Designing a nanobody against a DUF1508 protein

The target is a DUF1508 domain-containing protein from Mycobacteriaceae, possibly one domain of a larger chain. Its site combines a helical surface of small hydrophobic and acidic residues with neighboring loops and strands.

Target sequence: MRLKGAKHVDYAMKCNKWYKLRPGDYTFTTWVGDDQLTYRVVRQQDGWLLSRKVAGAGLLILGAPAKTLSEAQAVAEADAEVGL

Starting nanobody: QVQLVESGGGSVQAGGSLRLSCAASGSTSRIFIVGWFRQAPGKEREGVAALLPKVGTTYYADSVKGRFTVSLDNAKNTVYLQMNSLKPEDTALYYCAAGRPLQGPWFEPEGYKYWGQGTQVTVSA

Predicted starting complex, target first:
């Protein structure tokens, strides 16, 4: 939520690539070269669990559950920026 | 290929401060995480602090929260560990490491491919 008054700035700052599937369940898909990477952040009892799926490979849990959604998303974005 | 060189270790009395440096060279743009680890004689190596260079997120072991701060100077490709309110229990050989621990906690040494030589920190009562 961000809102009101700051709409023009918000649209520029909203390069948010994350899609909300449902409350507590977010996904972000990107490509590194020819590989499609899909990240998912899911709220659990002890935090936000981040996973990554690369097409043709199994699901990988990245780190321990994060304390906040933003932290888990930052980890995913850092992982994608480094590349496979 | 990443090379890491620690510096800044030394002796200090309890309550004092030291700042460690970890200078990185080589393929540094591909570093996912930089971690600081320490090992006291007769003990297992343990994670102390970590930083994700691409986004600036930091992590700390419970034993050092509020006393240690990890930071990055991108222009110098150098990660710092500022250690304040030092205790005798902080005495150890301190290492910086870089890697991509894709499974398990950020403080598992097995996930770090590159390691520095270590710098000694000694805290006297």
């Amino acid at each position: 939520m961000r809102l009101k008054g700051a709409k023009h700035v918000d649209y520029a700052m909203k390069c948010n690539k994350w899609y909300k599937l449902r409350p507590g369940d977010y996904t972000f898909t990107t490509w590194v070269g020819d590989d499609q990477l899909t990240y998912r952040v899911v709220r659990q009892q002890d935090g936000w669990l981040l996973s990554r799926k690369v097409a043709g490979a199994g699901l990988l849990i990245l780190g321990a559950p994060a304390k906040t959604l933003s932290e888990a998303q930052a980890v995913a974005e850092a992982d994608a920026e480094v590349g496979l | 290929q990443v090379q890491l060189v620690e510096s800044g270790g030394g002796s200090v009395q309890a309550g004092g401060s030291l700042r460690l440096s970890c200078a990185a060279s080589g393929s540094t743009s591909r570093i996912f995480i930089v971690g600081w680890f320490r090992q006291a004689p007769g003990k297992e190596r343990e994670g102390v602090a970590a930083l994700l260079p691409k986004v600036g997120t930091t992590y700390y072991a419970d034993s050092v929260k509020g006393r240690f701060t990890v930071s990055l100077d991108n222009a110098k490709n150098t990660v710092y560990l500022q250690m304040n309110s030092l205790k005798p229990e902080d005495t150890a050989l301190y290492y910086c490491a870089a890697g991509r621990p894709l499974q398990g906690p950020w403080f598992e040494p097995e996930g770090y491919k590159y390691w520095g030589q270590g710098t000694q920190v000694t805290v006297s009562a």

All structures and binding outcomes here are computed predictions, not experimental measurements. Residues are numbered sequentially along each chain, rather than by an antibody scheme.

The starting binder rests F32, L52, K54, V55 and Y59 against the target helix, while its CDR3 reaches both helix and loops. It serves as the running best until a variant improves on it, and only an improving variant's changes are carried forward.

1. Q: If F32I+T57R were made, would you expect a stronger or weaker binder? A: Weaker, by prediction. In CDR1, F32 lies against target A78, D79 and V82, while T57 in CDR2 only grazes target E71 and A74. The variant cannot be placed reliably. Losing the broad aromatic ring is a plausible cause, but the two changes cannot be separated.

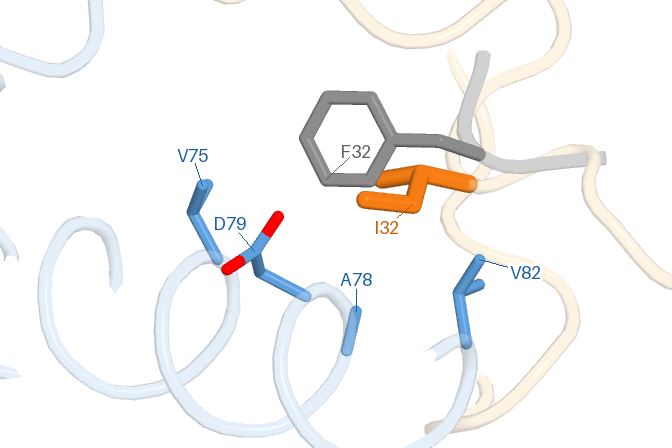
F32I beside target V75, A78, D79 and V82, with the old side chain gray, the new one orange and target residues blue. In every panel, a dashed line is a polar contact in that particular model; the discussion ignores those that don't recur across predictions.

2. Q: Does Y59V+L102R strengthen predicted binding? A: No, it weakens it. Binder Y59 leans on and hydrogen-bonds to target E71, and L102 in CDR3 meets target L60. No dependable pose emerges. Valine cannot supply that hydrogen bond, and arginine puts charge into a hydrophobic contact, so either could be responsible.

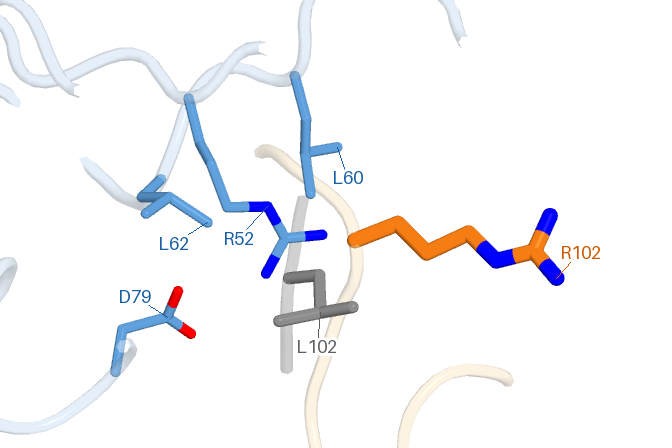
L102R near target R52, L60, L62 and D79.

3. Q: Suppose I33V were present. Would the binder be poorer? A: Yes, it is predicted to be. I33 in CDR1 has no consistent target contact, yet trimming one carbon leaves the docking uncertain. The contacts do not explain this.

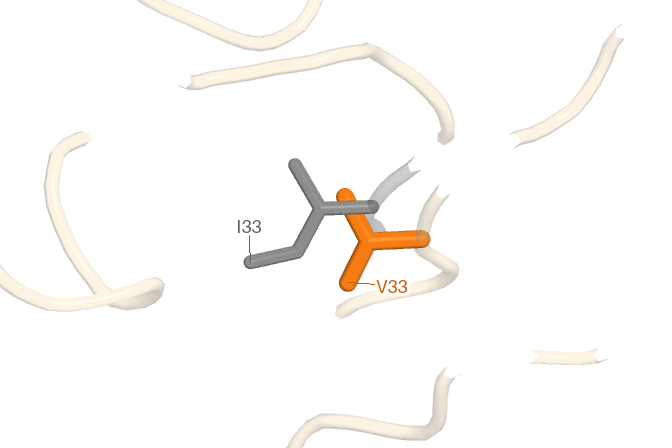
I33V, with no target residue close enough to draw.

4. Q: What would V55T+Y59R do to target engagement? A: Weaker engagement is predicted. In CDR2, V55 covers target A74 and A78, and Y59 bonds to target E71. Threonine may be too polar for the alanine patch, but without a trustworthy pose, neither change can be judged alone.

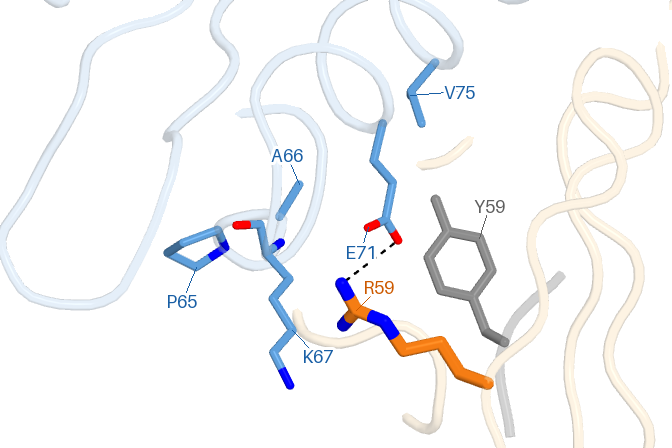
Y59R near target P65, K67, E71 and V75.

5. Q: Would I31Y be a gain or a loss for binding? A: A predicted loss. I31 in CDR1 merely brushes target V82, and the tyrosine variant finds no settled placement. So slight a contact offers little explanation.

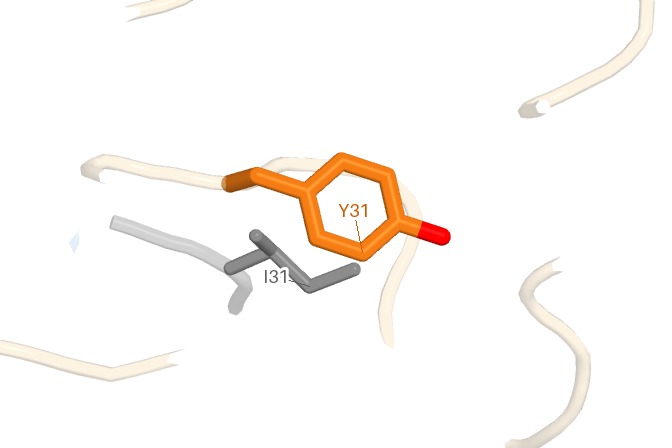
I31Y, with no target residue within drawing range.

6. Q: If L102W were made, would you call the result stronger or weaker? A: Weaker, as modelled. Binder L102 touches target L60, and with tryptophan the complex is poorly defined. Since both side chains are hydrophobic, size or shape may matter here too.

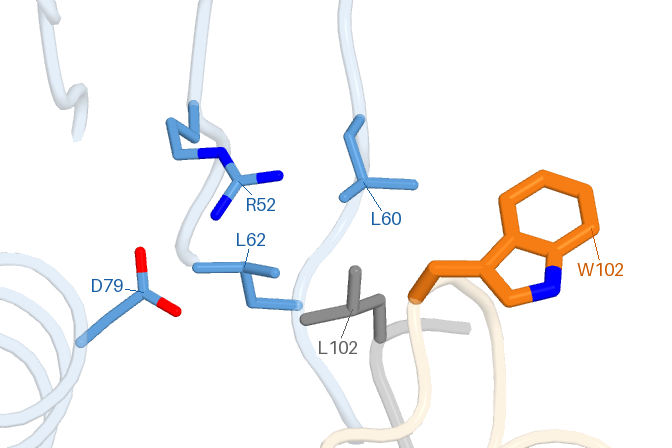
L102W near target R52, L60, L62 and D79.

7. Q: Does F32K+R100T strengthen binding? A: No, computed binding gets weaker. Binder R100, though near the positive target R52, forms a salt bridge with target D79, hydrogen-bonds to the backbone of D79 and G83, and touches V82. Threonine lacks that reach and charge, while F32K takes the ring off the helix. Either loss could explain why no clear pose remains.

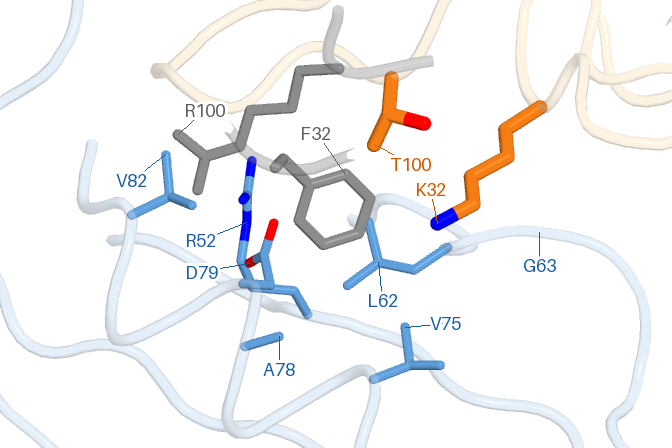
R100T and F32K near target R52, A78, D79 and V82.

8. Q: Suppose G104Q+W106N were present. Would binding suffer? A: Yes, it is expected to. In CDR3, G104 skims target G63 and A64, and W106 lies against target G63 and V75. The variant's position is unresolved. Glutamine may restrict the loop, or asparagine may cover too little of the surface the tryptophan occupies.

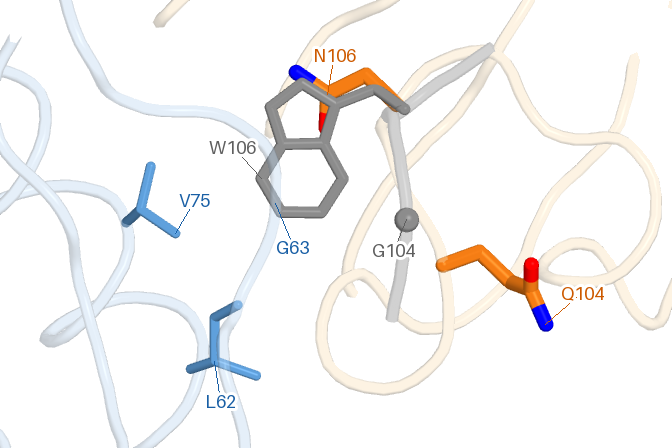
G104Q and W106N, overlaid on the earlier pose, with target L62, G63 and V75.

9. Q: What consequence do you predict for L52F? A: Probably weaker engagement, as computed. L52 in CDR2 sits against target V75, and the variant has no convincing fit. Phenylalanine keeps the hydrophobic character, which suggests that its rigid ring is too bulky here.

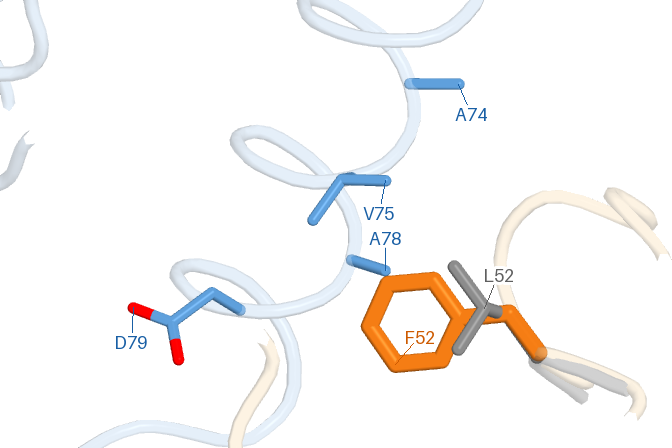
L52F, overlaid on the earlier pose, with target A74, V75, A78 and D79.

10. Q: Would V55A be a gain or a loss? A: A loss in predicted binding. Binder V55 contacts target A74 and A78, and shortening it leaves the pose in doubt. Alanine and the threonine of variant 4 both offer less nonpolar surface, so this patch may need valine's two methyl groups.

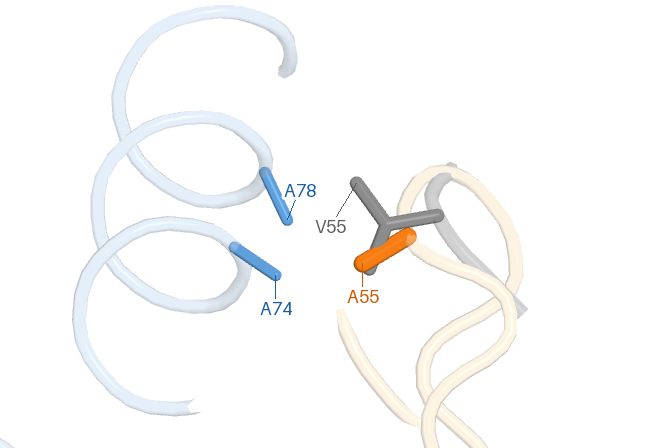
V55A, overlaid on the earlier pose, with target A74 and A78.

11. Q: If R30V+L102D were made, would the binder be stronger or weaker? A: Weaker, by prediction. Binder R30 hydrogen-bonds to the backbone of target V82 and L84, which a valine side chain cannot do. Aspartate also seems a poor substitute for leucine against target L60. No reliable pose distinguishes these explanations, and the starting design remains the running best.

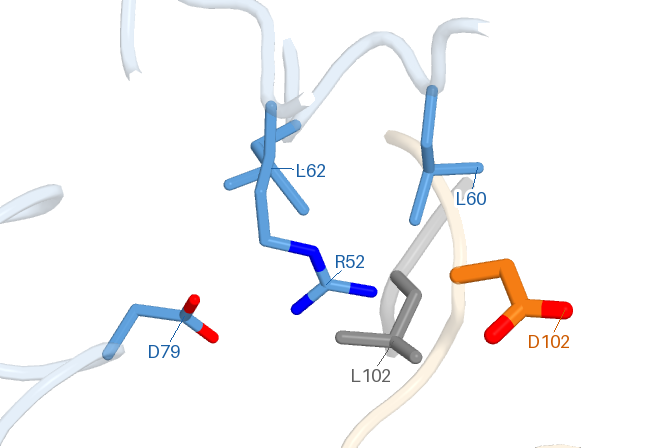
L102D near target R52, L60, L62 and D79.

12. Q: Does P101R strengthen binding? A: Yes, predicted binding improves. P101 in CDR3 has no lasting target contact. Arginine forms a salt bridge with target D79, hydrogen-bonds to the backbone of D79 and G83, and lies against R52, D79 and V82. Pairing its charge with an acid and backbone oxygens apparently outweighs repulsion from target R52. The pose also shifts: binder G104 gains a backbone-to-backbone hydrogen bond with target G63, and binder W106 reaches target A64. In exchange, binder R30 loses its bond to target V82, and binder K54 its packing against target A78 and E81. This variant becomes the running best.

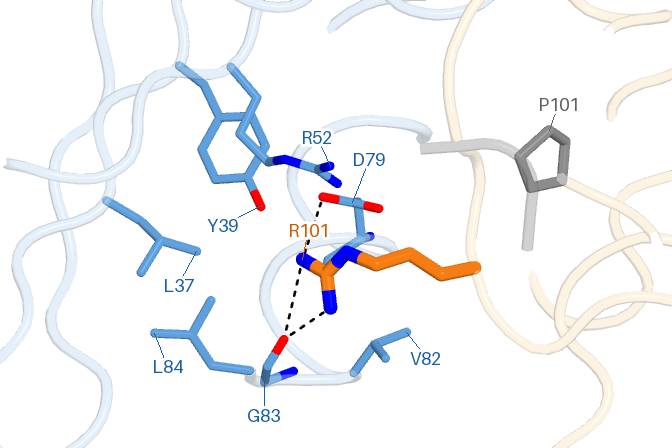
P101R, with the old binder overlaid on the new pose, near target R52, D79, V82 and G83.

13. Q: Suppose P105L+W106Y were added. Would the binder be poorer? A: No, it is predicted to be far better. Binder P105 hardly reaches target I61 and G63, whereas leucine settles against I61. Binder Y106 keeps the tryptophan's contacts with target G63 and A64 and adds a backbone-to-backbone hydrogen bond with G63. The backbone of binder L102 now bonds to target D79, although binder R101 stops pressing on target R52. Removing proline and shrinking the ring may let CDR3 align with the target loop, but neither change is tested alone. Both are carried forward.

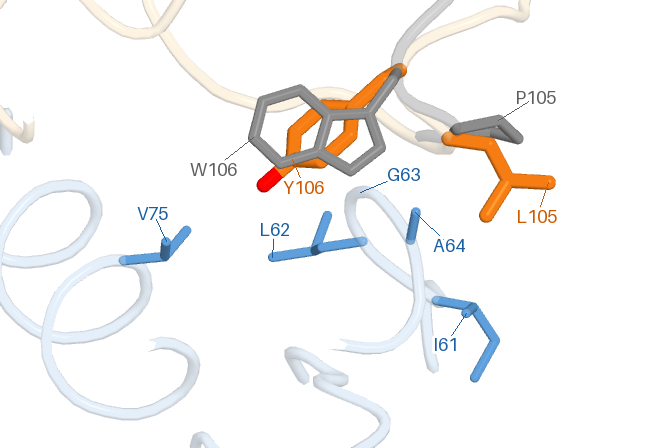
P105L and W106Y near target I61, G63, A64 and V75.

14. Q: What would Y59R+R101K do to target engagement? A: Stronger engagement is predicted. Binder R59 replaces the tyrosine's hydrogen bond to target E71 with a salt bridge and also bonds to the backbone of target P65. Binder K101 keeps the arginine's salt bridge and backbone bonds, but nestles against target R52, D79, G83 and L84 instead of V82. Binder L102 gains packing against target D79, while binder T57 loses it against target E71. Both changes join the running best, with their separate effects unknown. Y59R also appears in the weaker variant 4, so its partner change or the surrounding design probably matters.

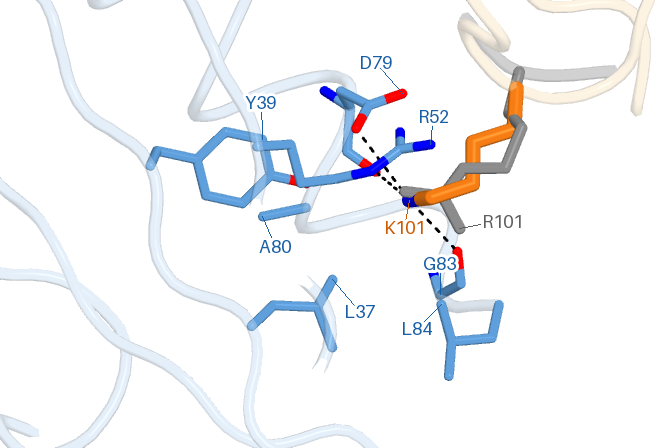
R101K near target R52, D79, G83 and L84.

15. Q: Would T57M+G104A be a gain or a loss? A: A large predicted loss. Binder T57 only skirts target E71 and V75, while binder G104 pairs backbone to backbone with target G63. The variant has no credible placement. That close approach may require glycine, though crowding by the longer methionine is also possible. Neither change is kept.

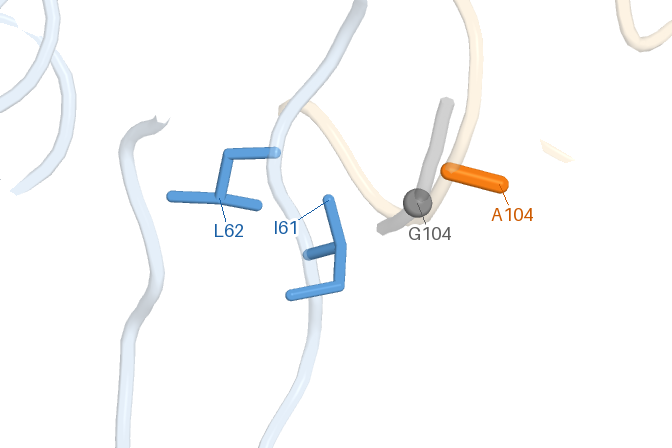
G104A near target I61 and L62.

16. Q: If K54S+L102A were made, would you expect a stronger or weaker binder? A: Far weaker, as modelled. In the running best, K54 forms a salt bridge with target E81. Binder L102 rests on target L62 and D79, and its backbone bonds to target R52 and D79. The variant's docking is uncertain. Serine removes the charge and alanine much of the packing surface, so either or both may account for the drop. Both are discarded.

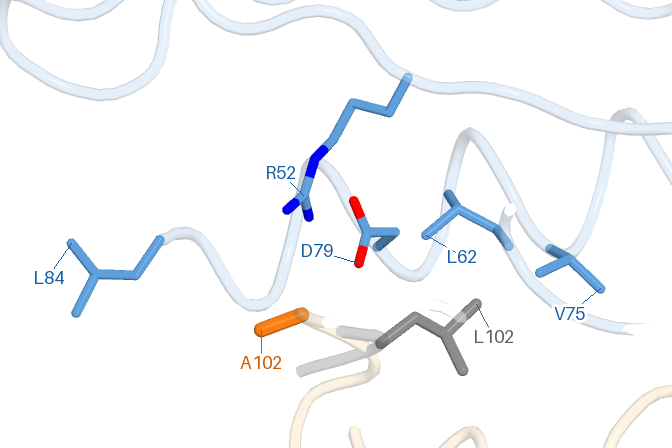
L102A near target R52, L62, V75 and D79.

The best design overall is variant 14, which carries Y59R+R101K on top of the earlier gains and so differs from the start by Y59R+P101K+P105L+W106Y. It is predicted to bind far better than the start, with a confidently modelled interface.

Final sequence: QVQLVESGGGSVQAGGSLRLSCAASGSTSRIFIVGWFRQAPGKEREGVAALLPKVGTTRYADSVKGRFTVSLDNAKNTVYLQMNSLKPEDTALYYCAAGRKLQGLYFEPEGYKYWGQGTQVTVSA

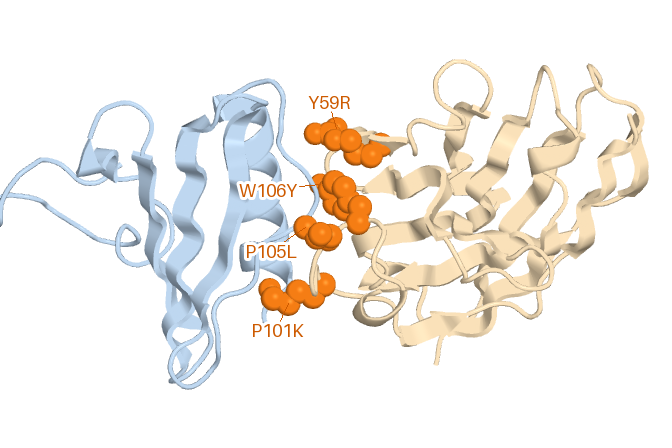
The whole final complex, with the target pale blue, the binder pale orange and side chains that differ from the start as orange spheres.

The predictions favor positive binder side chains facing the target's helical acids: R59 at target E71, K54 at target E81, and lysine or arginine at binder position 101 for target D79. Between these, they favor hydrophobic cover, with binder F32 over target A78 and V82, and the medium-sized binder L52 and V55 against target V75. Along the target loop, they favor a CDR3 with leucines at 102 and 105, and with G104 and Y106 bonding through their backbones to target G63.

Single changes to the starting binder argue against bulky rings at 31, 52 and 102, and against shortening 33 or 55. Paired changes suggest, less firmly, avoiding a charged or very small residue at 102, any side chain at 104, and loss of the aromatic ring at 32 or 106.